# A minibinder against a Capnocytophaga DUF5018 domain-containing protein

The starting design was a 65-residue minibinder that lay with three of its strands against the target, a DUF5018 domain-containing protein from Capnocytophaga. Every structure and outcome described here was computed, and none was measured.

Target sequence: MKRYILYALFAILAIGFNSCLKSNLEELPAFEENDVTNVDRVEYRFISDEISKASNQKIVKFINLTVNKKEINKTDKTVKIEVTVPAANSDFPIVERDKVSKANLTVILSVSTAARVFPIGDAPRLGTPGDWTNPHKYKIEAANGNTAEWTVEVTNVTK

Starting binder: DMRYRVEQEGRKVSIQNLDTGKIVEIELSKGGLVSDSYIKDNKLYIEARLKNHLDLFPIPLEKFN

Predicted starting complex, target first:
Amino acid sequence: MKRYILYALFAILAIGFNSCLKSNLEELPAFEENDVTNVDRVEYRFISDEISKASNQKIVKFINLTVNKKEINKTDKTVKIEVTVPAANSDFPIVERDKVSKANLTVILSVSTAARVFPIGDAPRLGTPGDWTNPHKYKIEAANGNTAEWTVEVTNVTK
Amino acid sequence: DMRYRVEQEGRKVSIQNLDTGKIVEIELSKGGLVSDSYIKDNKLYIEARLKNHLDLFPIPLEKFN
Repeated sequence: MKRYILYALFAILAIGFNSCLKSNLEELPAFEENDVTNVDRVEYRFISDEISKASNQKIVKFINLTVNKKEINKTDKTVKIEVTVPAANSDFPIVERDKVSKANLTVILSVSTAARVFPIGDAPRLGTPGDWTNPHKYKIEAANGNTAEWTVEVTNVTK
Repeated sequence: DMRYRVEQEGRKVSIQNLDTGKIVEIELSKGGLVSDSYIKDNKLYIEARLKNHLDLFPIPLEKFN
């Protein structure tokens, strides 16, 4: 949808507010931290036959795995994650539960304030389904531009 | 290939084509908040997270050129 009127109005308001906000923010040093701070969740996602009326697409169901262990080592810049798959139920059919493995998981992490995360190589974008059979590397860039390379691994999936 | 910047807040996604300068704002009508937005396979995907599921809205990138 094109929002030329909204764009012009938003740009005017954003310039005004951003200028005031930028002035206040420019008085503060840029954040220097480039760490993983938490493992928020690990999900198994699968496509359902149910059609969303909003998107006219099949919906994607998500099943939260229990995060049994999250070892975040800021010195070694590693994250190691152990998860347990919940029991099957009416919303999580056994046929889908049987498919759960490291090869198709969605990992959601928290990082330092104002930091950005960039996958390295074939690492999946965090928060999307990916293959976690092997560890993945991520560049975490602090607001001040400093970078660190982190290695993230799902070490165990208990069914 | 063209370059894009995608930003999200609440129920909205803003995508800017950095080569043409065009900016398009997309707002979800009903059903959840934007939980993710990303470019993959020449499409903008907008993910809306609801209580029990996700709605995915694939939009071809050529619409933002």

The binder's sixth strand made most of the contacts. Its Leu54 formed a backbone hydrogen bond with target Val60 and packed against target Arg45, Val60 and Phe62. Binder His53 rested on target Ile59, and Leu56 on Val60. Along a neighboring target loop, binder Asp55 hydrogen-bonded to Ser52, Phe57 lay against Ala54 and Ser55, and Pro58 against Gln57.

The fourth and fifth strands supplied salt bridges, from binder Asp36, Glu47 and Arg49 to target Arg125, Arg45 and Glu43, respectively. Arg49 also leaned on target Phe62, close to the like charges of Arg41 and Arg45.

Each mutant was built on the best design so far, the template, and compared with it.

## The fourth strand and outlying loops

Met2 to Leu, Ser37 to Ala and Ile39 to Val together came out ahead in the prediction. None of these binder positions had held a steady contact. The pose shifted, and Ala37, in the fourth strand, now grazed target Arg125, while the other two stayed clear. So light a touch hardly explained the gain, and no single swap could be credited. All three entered the template.

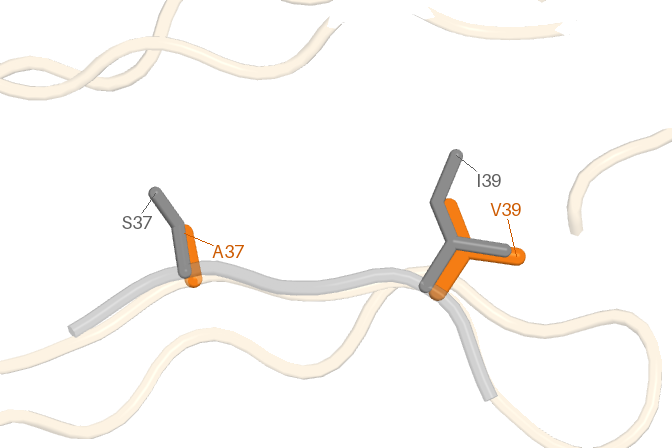
Ser37 to Ala and Ile39 to Val, with old side chains gray and new ones orange; target residues, blue in the close-ups, are too distant to appear here. Here and below, any dashes link polar atoms that lie close in one sampled model; the text counts only contacts that most of the models share.

Lys30 to Glu, in a binder loop, left the prediction about level. The lysine had no lasting contact, and in a shifted pose the glutamate only brushed target Lys2. Opposite charges attract, but no salt bridge formed, and the template kept its lysine.

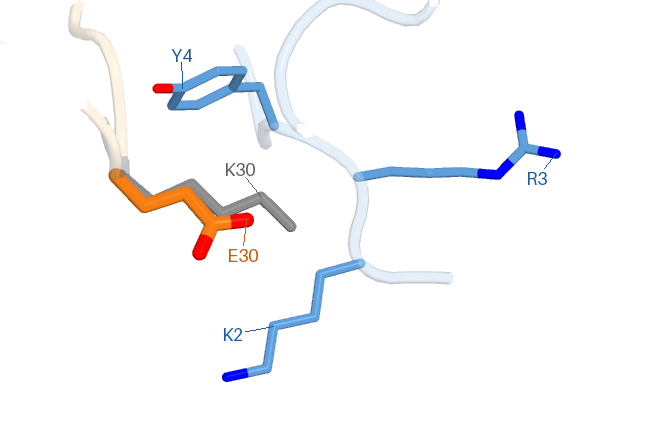
Lys30 to Glu near target Lys2, Arg3 and Tyr4, with the old binder laid onto the new pose.

Binder Arg3 to Lys was neither favored nor disfavored by the calculation. The pose moved, but this loop residue kept its positive charge and stayed off the target. The swap was not retained.

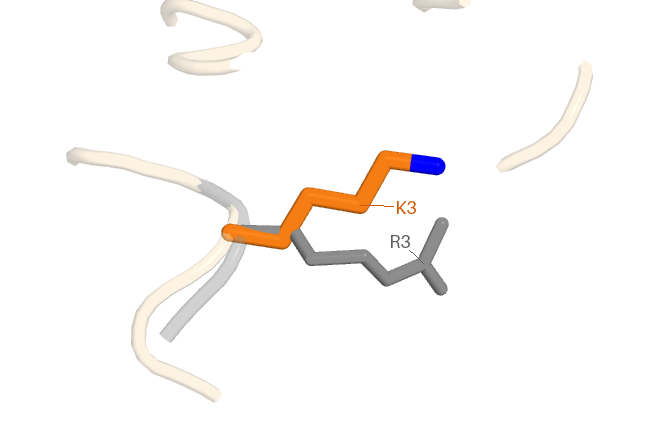
Arg3 to Lys, with the old binder laid onto the new pose and no target residue in range.

## The fifth and sixth strands and the loop between them

His53 to Arg, in the binder's sixth strand, made no real difference to the prediction. Arginine preserved the packing on target Ile59 and added a salt bridge to Glu50, but brought its charge near Lys61. Binder Asn52 also gained a backbone hydrogen bond with target Phe62, and binder Asp55 gained a hydrogen bond to Ser55 and packing on Ile59. Repulsion from the lysine may have offset these additions. Histidine stayed.

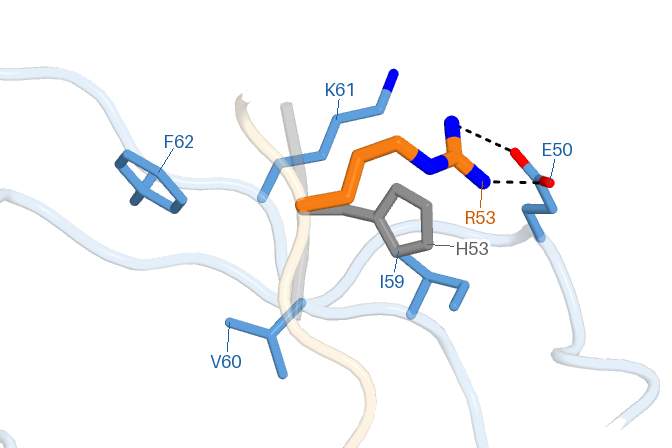
His53 to Arg among target Glu50, Ile59, Val60, Lys61 and Phe62.

A mutant combining Leu50 to Met, Leu54 to Ile and Phe57 to Asp fell far behind in the prediction. It could not be placed reliably, so only the old contacts offered clues. Binder Leu50 had merely skimmed target Phe62, but Leu54 had sat among Arg45, Val60 and Phe62, where isoleucine's branch near the backbone might fit poorly. Aspartate at 57 also put a charge where a ring had covered target Ala54 and Ser55. Either could have mattered, and all three swaps were dropped.

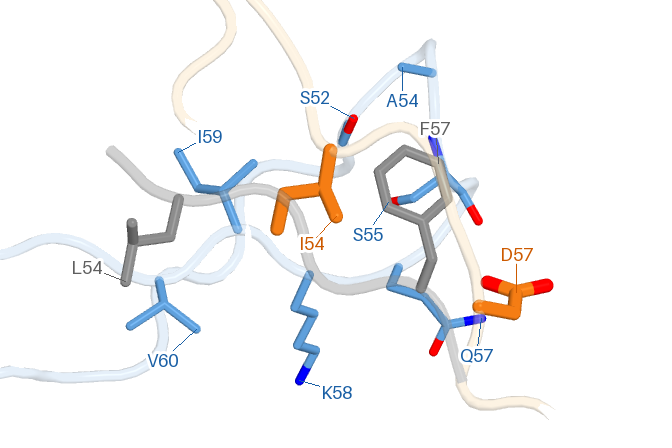
Leu54 to Ile and Phe57 to Asp, laid onto the template's pose beside target Ser52, Ala54, Ser55, Gln57, Ile59 and Val60.

Arg49 to Tyr with Asn52 to Tyr was strongly disfavored, and no dependable pose emerged. Removing the binder's arginine would relieve its crowding with target Arg41 and Arg45, but tyrosine cannot replace the salt bridge to Glu43. The other swap put a bulky ring in a binder loop that had only lightly touched target Lys61 and Phe62. The two effects could not be separated, and neither swap was kept.

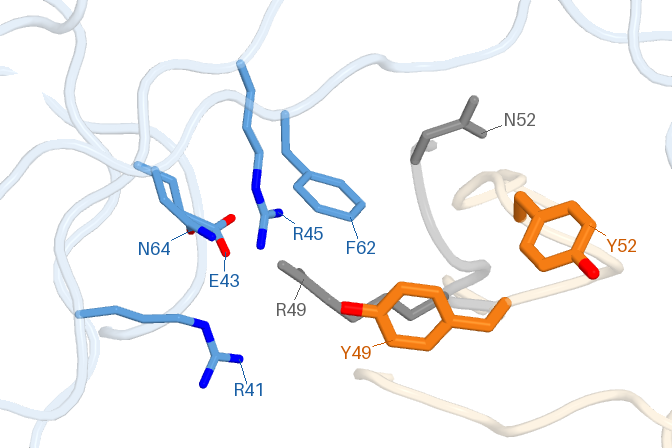
Arg49 to Tyr and Asn52 to Tyr, laid onto the template's pose near target Arg41, Glu43, Arg45, Phe62 and Asn64.

With Arg5 to Tyr, Asn52 to Trp and Leu54 to Trp, the binder came out far behind, its position on the target uncertain. Arg5, in the first strand, had made no steady contact. The two tryptophans were more natural suspects, since their large rings would need room near target Phe62 and one might disturb the backbone pairing with Val60. That remained an inference, and the template was unchanged.

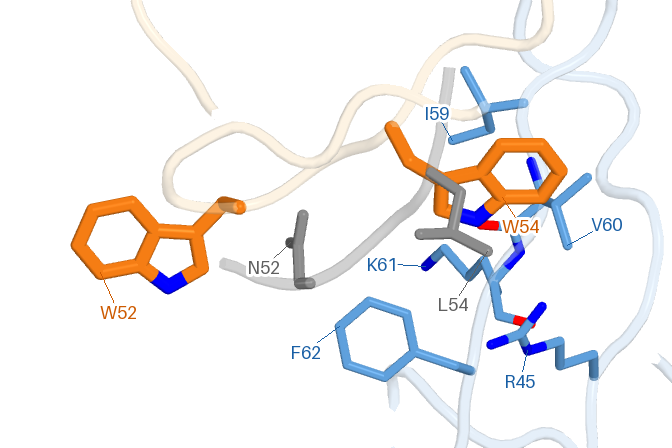
Leu54 to Trp and Asn52 to Trp, laid onto the template's pose against target Arg45, Ile59, Val60, Lys61 and Phe62.

The calculation heavily disfavored the combination of Tyr38 to Trp, Glu47 to Asp and Arg49 to Tyr, giving it no trustworthy pose. In the template, binder Tyr38 lay against target Arg125 and Thr128, and tryptophan would need more space there. Aspartate, one carbon shorter than glutamate, might fall short of target Arg45, while Tyr49 again gave up the bridge to Glu43. Two adjacent salt bridges were thus at risk together. The mutant was set aside.

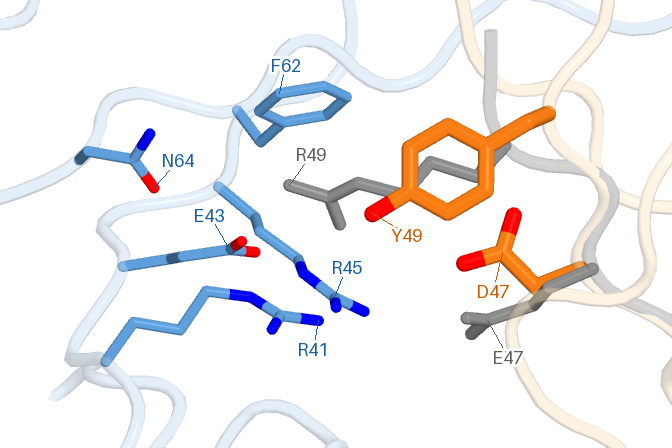
Arg49 to Tyr and Glu47 to Asp, laid onto the template's pose facing target Arg41, Glu43, Arg45, Phe62 and Asn64.

Arg5 to Lys with Leu50 to Ile came out far behind in the prediction and had no convincing placement. Both swaps were chemically mild, and between them the original binder residues had offered only Leu50's glancing contact with target Phe62. The contacts did not explain a loss this large. Neither swap went forward.

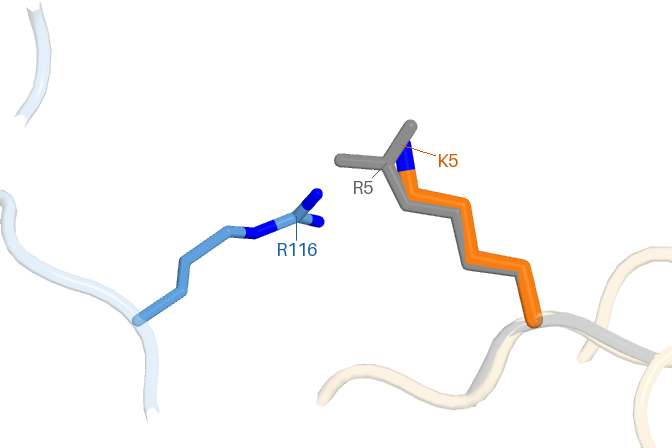
Arg5 to Lys, laid onto the template's pose near target Arg116.

Leu50 to Val with Leu56 to Asn was strongly favored by the calculation. Binder Val50 grazed target Phe62 much as leucine had. Leu56, which in this template only brushed target Ser55 and Gln57, gave way to an asparagine with a backbone hydrogen bond to Ser55. The pose shifted and binder Tyr38 came off target Arg125 and Thr128, so that packing was apparently dispensable. A polar residue may have suited the edge of this polar target loop better than a loosely packed leucine. Both swaps joined the template.

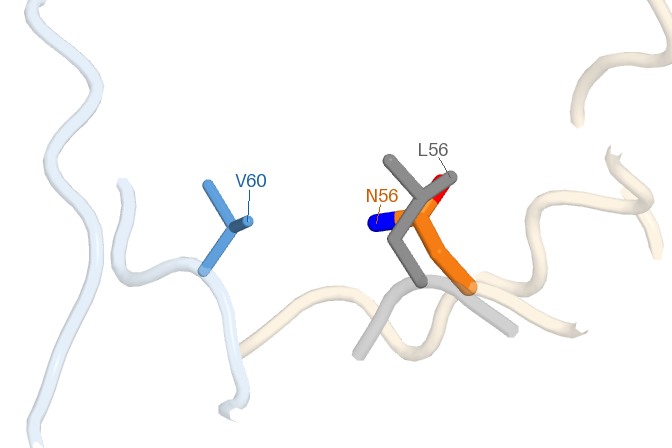
Leu56 to Asn beside target Val60, with the old binder laid onto the new pose.

Val39 to Phe, Phe57 to Tyr and Pro58 to Leu together put the binder far behind in the prediction. Position 39 remained off the target, and in the shifted pose Tyr57 still covered target Ala54 and Ser55. The visible loss was at 58, where leucine gave up proline's packing on target Gln57, and presumably its restraint on the backbone too. Bulk at 39 or the new hydroxyl could also have contributed. None of the three was adopted.

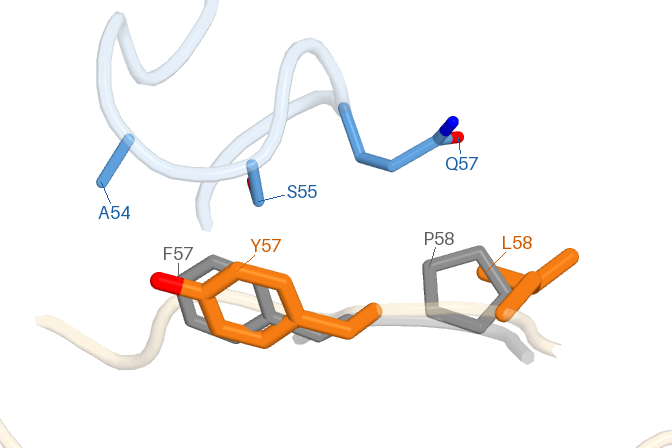
Phe57 to Tyr and Pro58 to Leu along target Ala54, Ser55 and Gln57.

## The amino terminus and the surroundings of target Val60

Binder Arg3 to Trp ended roughly even with the template. Where arginine had no steady partner, tryptophan packed on target Tyr7, and as the pose shifted binder Asp55 picked up a hydrogen bond to target Ser55. Those additions brought no clear predicted benefit, so arginine remained.

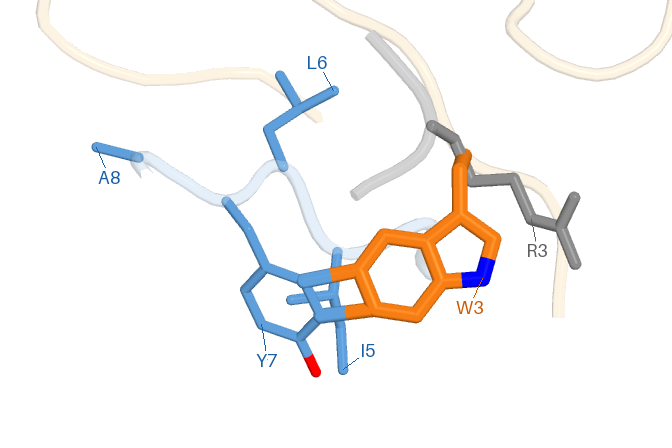
Arg3 to Trp beside target Ile5, Leu6, Tyr7 and Ala8.

Val50 to Leu, restoring the binder's original loop residue, came out ahead in the prediction. Both side chains only skimmed target Phe62, but the pose shifted and binder Asp55 gained its hydrogen bond to target Ser55. That bond had also appeared in mutants that stayed level, so it was an incomplete explanation; leucine may have helped shape the loop. This became the template. It differed from the one preceding the Val50 and Asn56 pair only at 56, which assigned that large gain to asparagine.

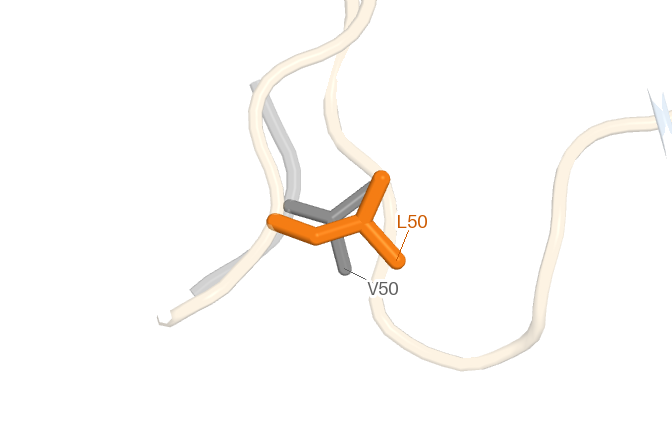
Val50 to Leu, with no target residue close enough to draw.

Leu50 to Ala with Asn56 to Ile was strongly disfavored. Binder Ala50 kept the faint contact with target Phe62. Asn56 had by now only light contacts with target Ser55, Gln57 and Val60, whereas isoleucine packed on Val60 and made a backbone hydrogen bond to Ser55. However, the pose moved and binder Asp55 lost its own bond to that serine, suggesting that the new packing came at a cost to its neighbors. Both swaps were discarded.

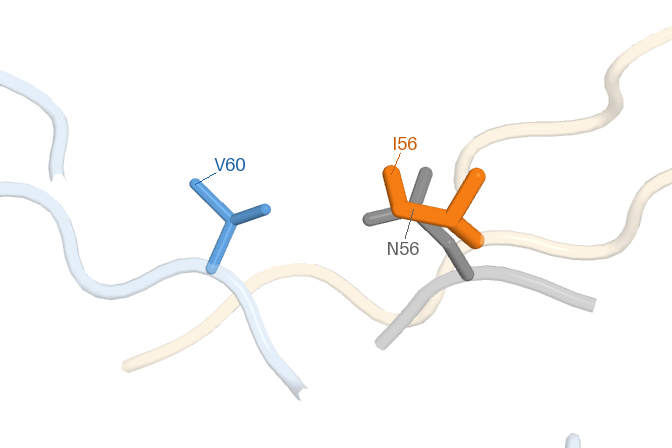
Asn56 to Ile next to target Val60.

His53 to Gly left the binder far behind in the prediction. The histidine ring had rested on target Ile59, while glycine made only glancing contact with Ile59, Val60 and Phe62. Binder Asp55 moved against Ile59 in the shifted pose, evidently without compensating. Since arginine had been tolerated, this position probably needed a side chain able to cover Ile59, and glycine may also have loosened the strand. His53 was retained.

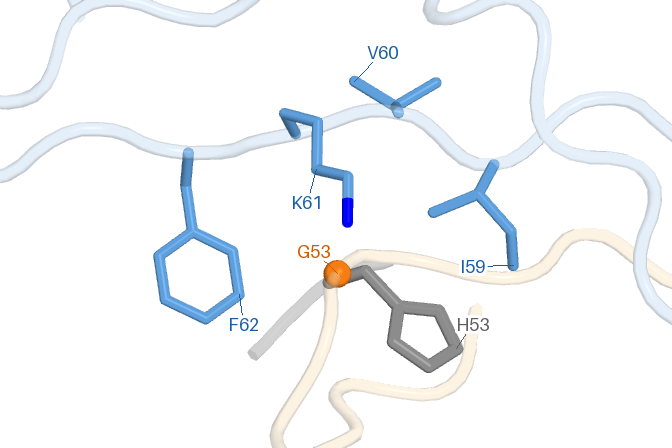
His53 to Gly opposite target Ile59, Val60, Lys61 and Phe62.

## The first strand, its loops and the sixth strand

The calculation strongly disfavored Glu7 to Asp paired with Leu28 to Phe. Binder position 7, in the first strand, had no steady contact either way. In the loop, Leu28 had brushed target Ala54, and phenylalanine lost even that as the pose shifted. The contacts accounted for little of the drop, which might have arisen within the binder's fold. The template stood.

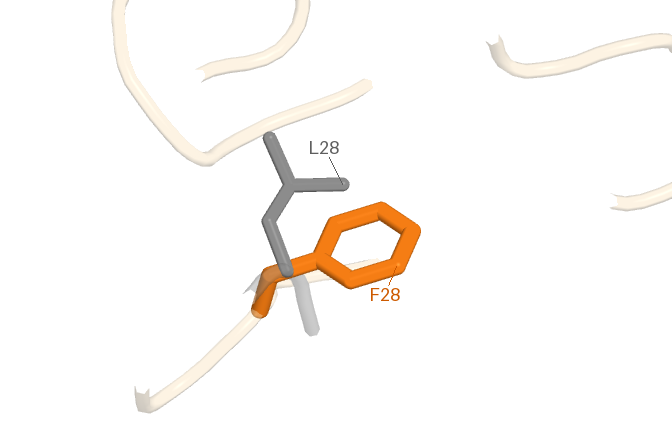
Leu28 to Phe, with the old binder laid onto the new pose and no target residue in range.

Tyr4 to Trp, also in the binder's first strand, left the prediction essentially unchanged. Tyrosine had lightly touched target Leu6, Tyr7 and Ala8, and tryptophan held no steady contact, which suggested that those touches contributed little. The swap was not carried forward.

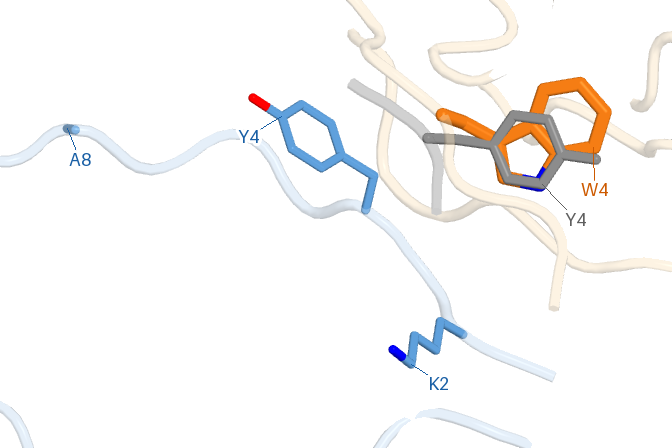
Tyr4 to Trp near target Lys2, Tyr4 and Ala8.

Asn56 to Ile on its own came out far behind. As before, the binder's isoleucine packed on target Val60 and made a backbone hydrogen bond to Ser55, while the pose shifted and binder Asp55 lost its bond to Ser55. This swap was therefore enough for a large loss without Ala50. Because isoleucine could make the backbone bond too, asparagine's advantage over both aliphatic residues more likely lay in its polarity or the local conformation it allowed. Asn56 stayed.

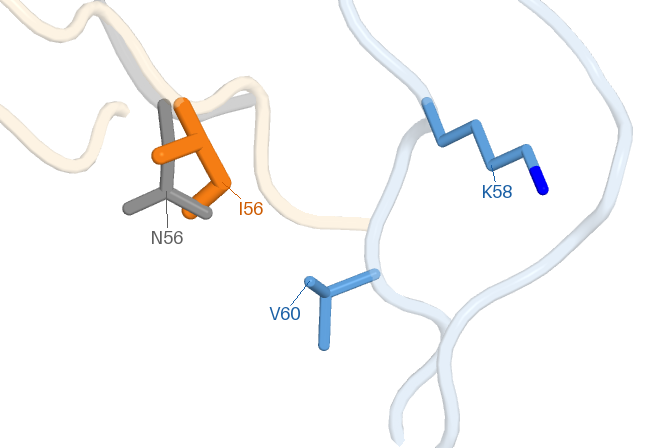
Asn56 to Ile near target Lys58 and Val60.

Leu18 to Ile, in a binder loop, was a draw in the prediction. The pose shifted, but neither isomer had a steady target contact, and the leucine was kept.

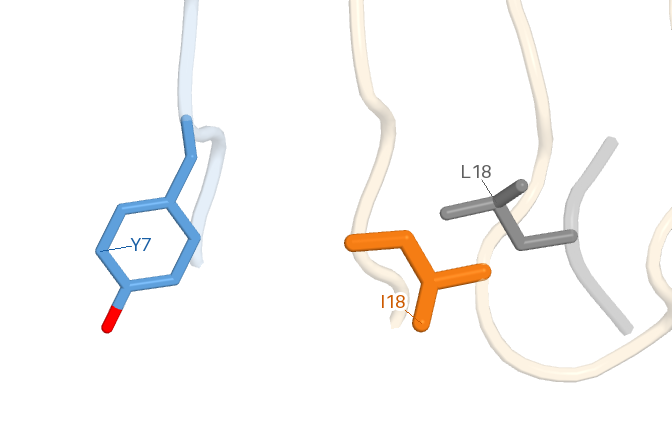
Leu18 to Ile near target Tyr7.

## What this target asks of a binder

The best design overall was the template obtained by restoring Leu50. It differed from the start by Met2 to Leu, Ser37 to Ala, Ile39 to Val and Leu56 to Asn, and came out far ahead of it, with a confidently predicted interface.

Final binder: DLRYRVEQEGRKVSIQNLDTGKIVEIELSKGGLVSDAYVKDNKLYIEARLKNHLDNFPIPLEKFN

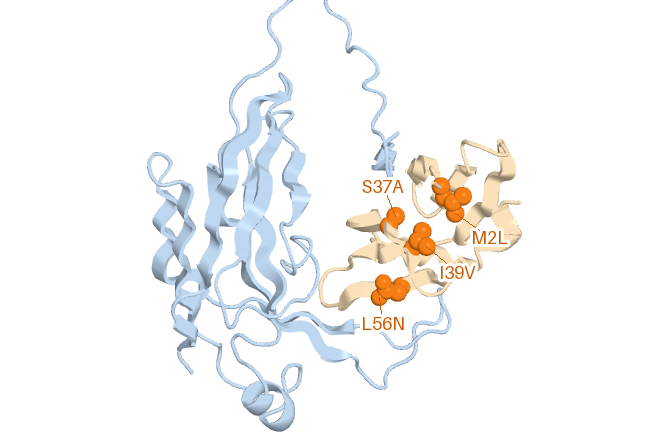
The whole final complex, with the target pale blue, the binder pale orange and side chains differing from the start as orange spheres.

The predictions favored a binder strand paired with target Val60, with Leu54 nestled against Arg45, Val60 and Phe62. Binder Asp55 bonded to target Ser52 and Ser55, while Phe57 and Pro58 covered the same loop. Salt bridges from binder Asp36, Glu47 and Arg49 to target Arg125, Arg45 and Glu43 completed the interface. These residues were either untested or changed only in groups, so the case for keeping them rested largely on their contacts.

The clearest predicted preferences were for polar asparagine at binder position 56, a substantial side chain such as histidine or arginine at 53 over target Ile59, and leucine over valine at 50. Extra contact with the target's amino-terminal segment offered no clear gain. The calculations argued against leucine or isoleucine at 56 and glycine at 53, and, less specifically, against combinations that crowded large rings into positions 52 and 54 or broke up the salt bridges at 47 and 49.